# Designing a minibinder for a type II secretion system protein

The target is a type II secretion system protein from a Deltaproteobacteria bacterium.

Target sequence: MAILGLSAASVALTRNSKGADSTSAATALAQQKLEQLRSMPLNATQLDPGIYYDAGNKLKADGTSGGIFDRSWLVSLKDTPRPGLKTVTVTVAWTDSRSHSTQVASFVRCNAVPCQ

Starting binder: GKKVSEEELKDILVEILKKGKTAIIRKKDKILAIVARKGEKYEIELRDAKGKVVIPVSTKLPAEIIAILIVQFLKQYPDFPNFKESDVEPLNN

The predicted pose of the binder on its target:
């Protein structure tokens, strides 16, 4: 009785650890994209309002092609949430037995003239 | 129509798109977004508050991701808390 209970608990813990590893990788991919976007010139076309995605999808955990992660992002219209700012929201999604996603958001400065 | 939450709006969009229908999002008779399936891709139009297309997008992203992104776009409008289920129109392709 006790031996069987310990074995069942051990298996469940192992499976939960795999889910957490994928979530950590997805979060890192989202943060990686935000860092890339924040390092760009304010007039970069990748910072115009709209919807974007990686040409190399699906991504590995390190951001190279050939993995399981779909990465995309939204750049808001100017002055959102405040004057002089735009919000960038990065979404990373993946599927194992179920669909998962995570989102990370940050602000970027709007180009003073013009602000897009 | 009743007001919809952010999560309810996402679920409505996913349902429309997975059925292969076109989703049109309107407020005060202005189209804010259109999402249509065309073959293996989705064609998306995002419009500003004056109805001008700001970005046309063609993408293979799954419907769930598209719905999240469209809701994030719509949230920037001040009237977003007053969106209703009737503001989302499904059309057959």

All structures and changes in binding described here are computed predictions, not laboratory measurements.

## The binder's loops and fourth strand

What does proline in place of Lys60 do in a binder loop?

Result: The mutation is predicted to boost binding greatly, and this candidate becomes the working design. Lysine has no stable contact, whereas proline rests against target Tyr53. Binder Ile68, Gln72 and Phe73 also gain contacts with target Thr91, Thr89 and Leu77, respectively. A compact residue may suit this loop better than a long one.

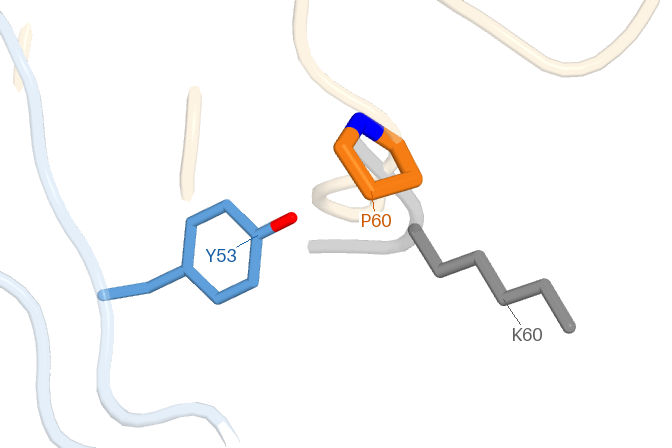
Proline in place of Lys60 beside target Tyr53, with the old side chain gray, the new one orange and the target's residues blue. Only one of the repeated predictions is pictured each time, with dashes for its possible hydrogen bonds; the text counts only contacts that most of the models share.

How does histidine in place of Asp48 fare in another loop?

Result: Predicted binding falls sharply, so aspartate stays. Histidine leans on target Leu77, which aspartate only grazes, but binder Val54 and Phe73 lose Leu77, and binder Ile55 loses target Gly50. The ring may displace better partners.

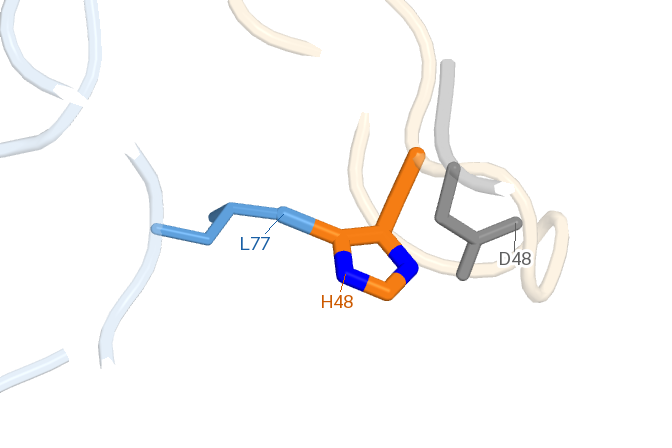
Histidine in place of Asp48, with target Leu77.

What about valine in place of the loop residue Leu61?

Result: This is predicted to diminish binding greatly, and leucine is kept. Both residues touch target Tyr53, but the binder shifts. Its Pro60 leaves Tyr53, its Val54 leaves target Leu77, and its Ile55 trades target Pro49 for Ile51. The shorter side chain may need that shift to reach the ring.

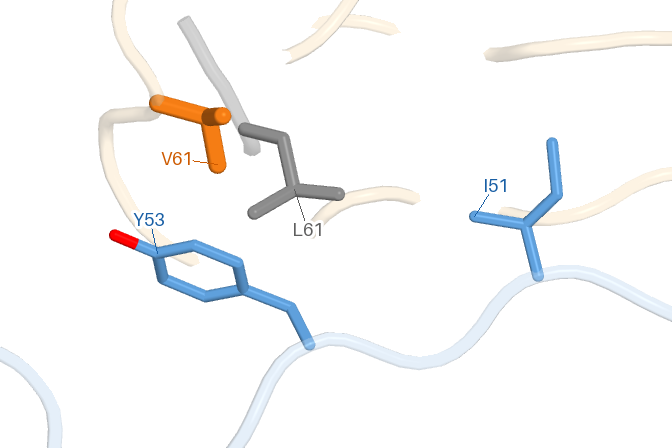
Valine in place of Leu61, with target Ile51 and Tyr53.

On the fourth strand, what follows from leucine in place of Val57?

Result: A large loss of binding is predicted, so valine remains. Either residue meets target Ile51, but binder Val54 and Gln72 lose target Leu77 and Thr89, respectively. The extra bulk perhaps nudges the surfaces apart.

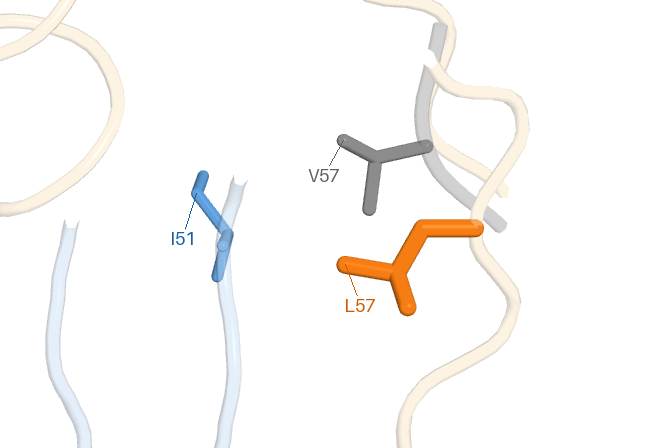
Leucine in place of Val57, with target Ile51.

## The binder's second helix

What happens with glutamate in place of Gln76?

Result: It is predicted to boost binding and joins the working design. Glutamine lies against target Thr80, while glutamate contacts target Ser76 and Leu77 and hydrogen-bonds to the backbone of Leu77 and Lys78. Its carboxylate plausibly suits that loop's backbone NH groups. Elsewhere, binder Ile44 and Gln72 reach target Ile51 and Leu74, respectively, and binder Ser58 gains a backbone hydrogen bond to target Tyr53.

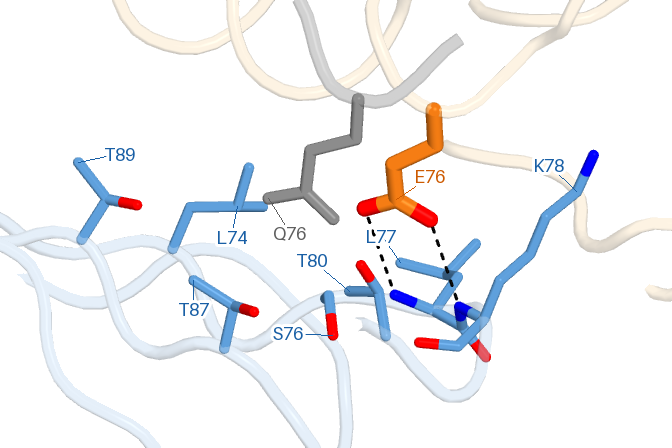
Glutamate in place of Gln76, with target Ser76, Leu77, Lys78 and Thr80.

How does the helix respond to tryptophan in place of Ile65?

Result: Modelled binding drops steeply, and the candidate is set aside. Isoleucine sits against target Asp70 and Ala93, but with tryptophan the binder cannot be placed reliably. The large indole ring may not fit there.

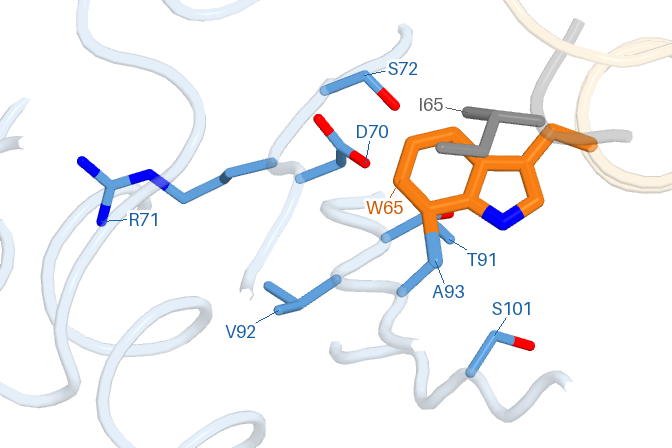
Tryptophan in place of Ile65, with target Asp70, Ala93 and their neighbours.

## The binder's third strand and nearby loops

On the third strand, what does isoleucine in place of Leu46 do?

Result: The swap is predicted to diminish binding, so leucine stays. Leucine bridges target Ile51 and Leu77, while isoleucine holds neither steadily. Binder Pro62 gains target Asp70, but binder Leu69 loses target Trp73. Since the two side chains are isomers, shape probably matters here.

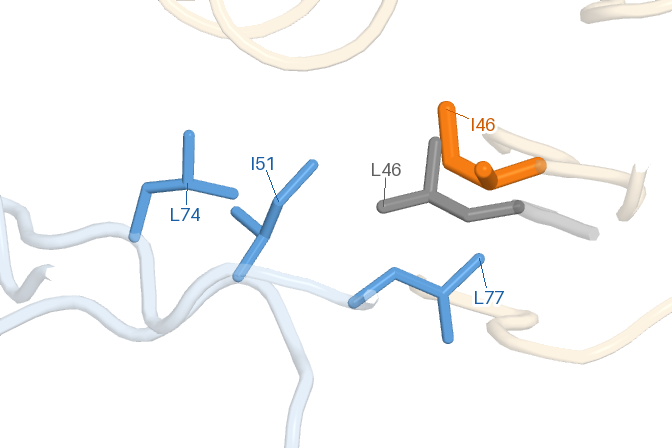
Isoleucine in place of Leu46, with target Ile51, Leu74 and Leu77.

What comes of phenylalanine in place of the loop residue Val54?

Result: Binding is expected to be far weaker, and valine is retained. Valine makes a nonpolar contact with target Leu77, whereas the new candidate has no dependable bound arrangement. An aromatic ring may be too bulky here.

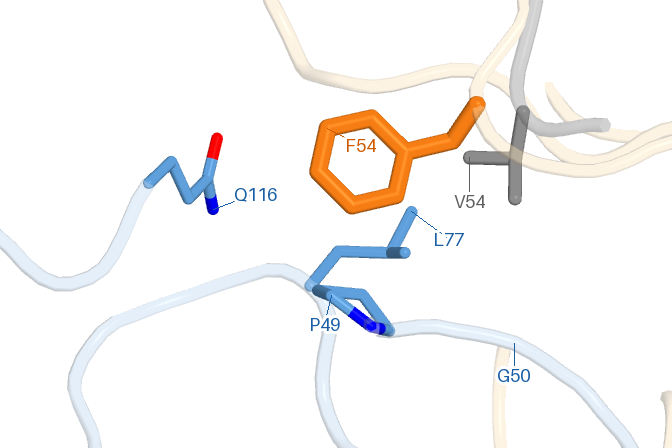
Phenylalanine in place of Val54, with target Pro49, Gly50 and Leu77.

How does alanine in place of Pro60 compare?

Result: Predicted binding is essentially unchanged, and the working design keeps proline. Alanine lacks proline's steady contact with target Tyr53, which suggests that compactness matters more than the contact itself.

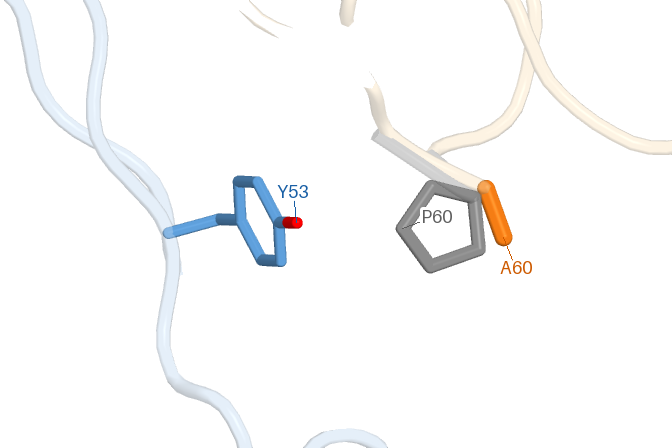
Alanine in place of Pro60, with target Tyr53.

What is the effect of serine in place of Leu46?

Result: Serine is predicted to diminish binding severely and is not adopted. Where leucine spans target Ile51 and Leu77, this candidate yields no trustworthy placement. A small polar group probably cannot cover that greasy patch.

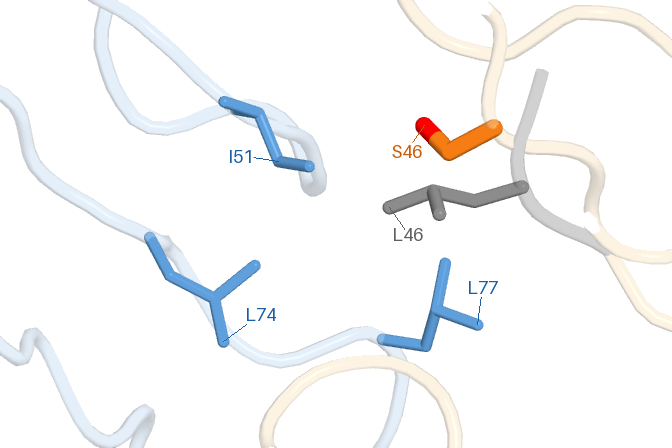
Serine in place of Leu46, with target Ile51, Leu74 and Leu77.

And tyrosine in place of Leu46?

Result: Computed binding is much weaker, so leucine remains. The binder's position becomes uncertain, leaving no contacts to compare with leucine's. Tyrosine may be too large for the space by target Ile51 and Leu77.

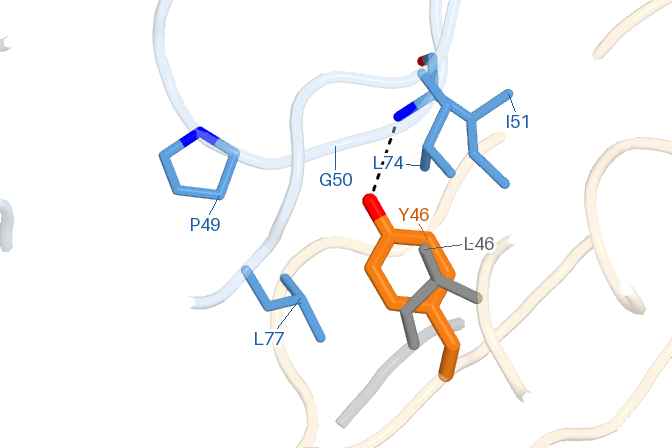
Tyrosine in place of Leu46, with target Ile51, Leu77 and their neighbours.

## Across the target's strands

In the binder's second helix, what does phenylalanine in place of Gln72 bring?

Result: It is predicted to diminish binding greatly, and glutamine stays. Phenylalanine keeps the contact with target Thr89 but exchanges target Leu74 for Gln103. A flexible polar side chain may match this partly polar surface better than a rigid ring.

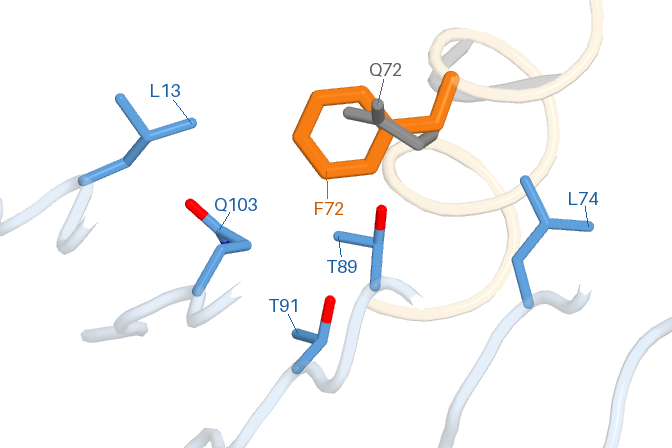
Phenylalanine in place of Gln72, with target Leu74, Thr89 and Gln103.

How does the binder's loop take leucine in place of Pro60?

Result: Predicted binding declines steeply, so proline is kept. Leucine loses the contact with target Tyr53, but so does alanine, at no apparent cost. The contacts therefore do not explain the decline, and size is a likelier cause.

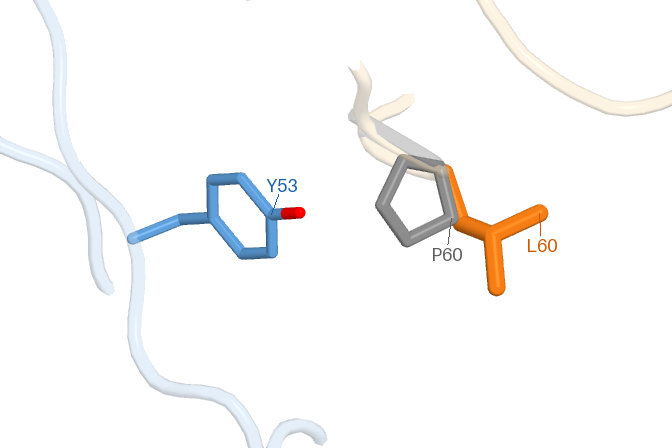
Leucine in place of Pro60, with target Tyr53.

What changes with methionine in place of Glu76 on the helix?

Result: A large drop in binding is predicted, and glutamate remains. Methionine touches target Leu74, Ser76, Thr80 and Thr87, but the hydrogen bonds to the target's Leu77 and Lys78 backbone disappear. Binder Gln72 gains target Gln103, while binder Ile44 loses target Ile51, and binder Ser58 and Thr59 lose target Tyr53. Nonpolar contact seems a poor substitute for that polar anchor.

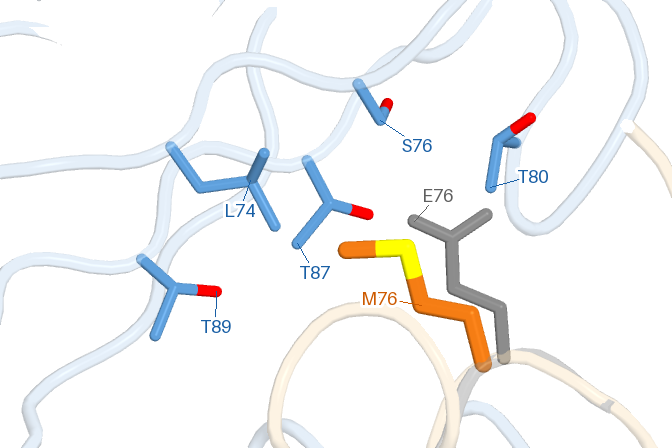
Methionine in place of Glu76, with the old binder laid onto the new pose near target Leu74, Ser76, Thr80 and Thr87.

On the third strand, how does phenylalanine in place of Leu46 fare?

Result: This mutation is predicted to diminish binding sharply and is dropped. No reliable complex emerges to replace leucine's bridge between target Ile51 and Leu77. Being hydrophobic is apparently not enough here.

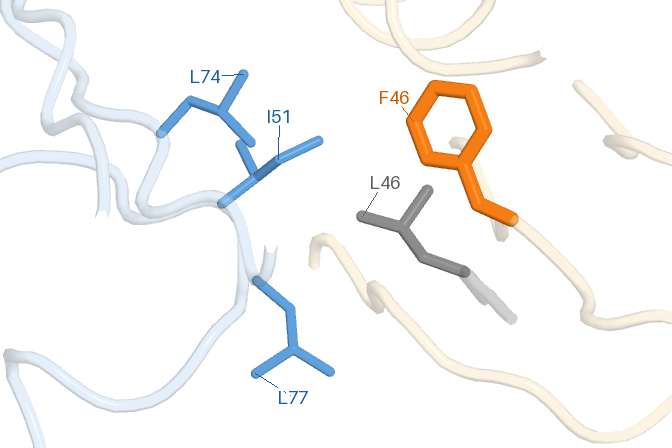
Phenylalanine in place of Leu46, with target Ile51, Leu74 and Leu77.

What about glutamine in place of Leu46?

Result: Modelled binding is far weaker, leaving the working design unchanged. Glutamine still reaches target Ile51 but no longer Leu77. Its polar amide is probably ill suited to these hydrocarbon side chains.

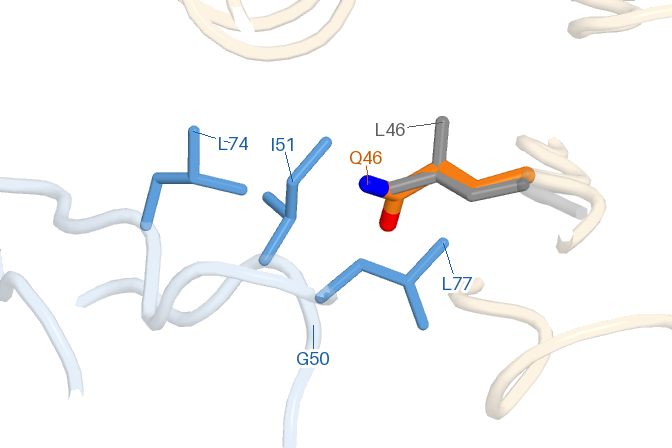
Glutamine in place of Leu46, with target Gly50, Ile51, Leu74 and Leu77.

## Along the face of the second helix

What does phenylalanine in place of binder Glu64 do?

Result: The mutation is predicted to boost binding, and this candidate becomes the working design. Glutamate has no lasting contact, whereas phenylalanine lies against target Ala93 and Ser99. Those small side chains may leave room for a ring to cover more of the target's strands.

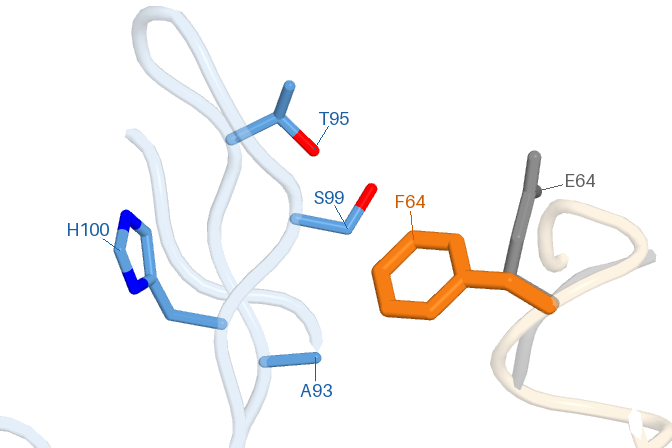
Phenylalanine in place of Glu64, with target Ala93, Thr95, Ser99 and His100.

Farther along the helix, what follows from valine in place of Phe73?

Result: Predicted binding stays about level, and phenylalanine is retained. Both residues touch target Leu74 and Leu77, although with valine, binder Gln72 loses target Leu74 and Thr89. A smaller nonpolar side chain seems sufficient here.

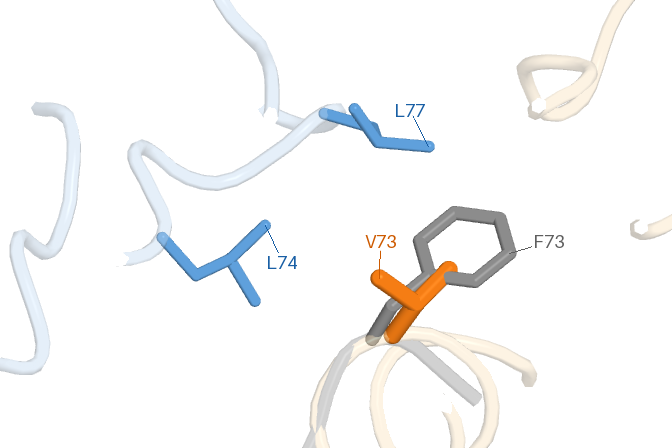
Valine in place of Phe73, with target Leu74 and Leu77.

## The whole interface

The best design carries proline in place of Lys60, phenylalanine in place of Glu64 and glutamate in place of Gln76. It is predicted to bind far better than the starting binder, and its interface is modelled with confidence.

Final binder: GKKVSEEELKDILVEILKKGKTAIIRKKDKILAIVARKGEKYEIELRDAKGKVVIPVSTPLPAFIIAILIVQFLKEYPDFPNFKESDVEPLNN

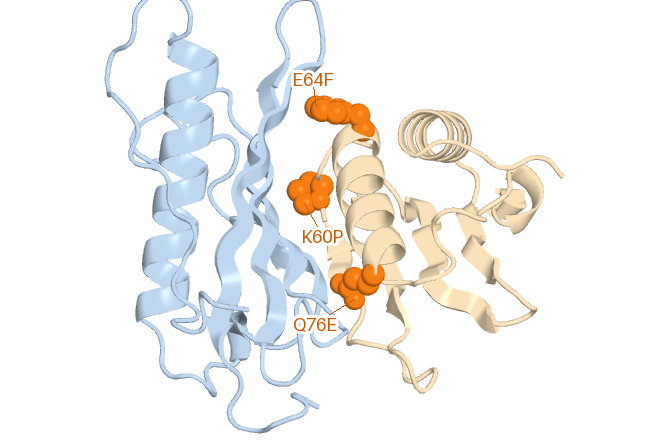
The final complex, with the target pale blue, the binder pale orange and the side chains that differ from the start as orange spheres.

The predictions favor closely fitted nonpolar side chains over target Ile51 and Leu77. Binder Leu46 spans both and outperforms every replacement tried, supported by binder Ile44, Val54, Val57 and Leu69. Position 73 accepts phenylalanine or valine. Binder residues 57 to 61 gather around target Tyr53, with a backbone hydrogen bond from Ser58, and the preference there is for compact proline or alanine at 60 and leucine at 61.

Along the binder's helix, the predictions favor phenylalanine at 64 and isoleucine at 65 near target Ala93, glutamine at 72, and glutamate at 76 to hydrogen-bond with the target's loop backbone. They argue against extra bulk at 54, 57 and 65, long side chains at 60, valine at 61, histidine at 48, phenylalanine at 72 and methionine at 76. At 46, they disfavor polar residues, aromatic rings and even a change in branching.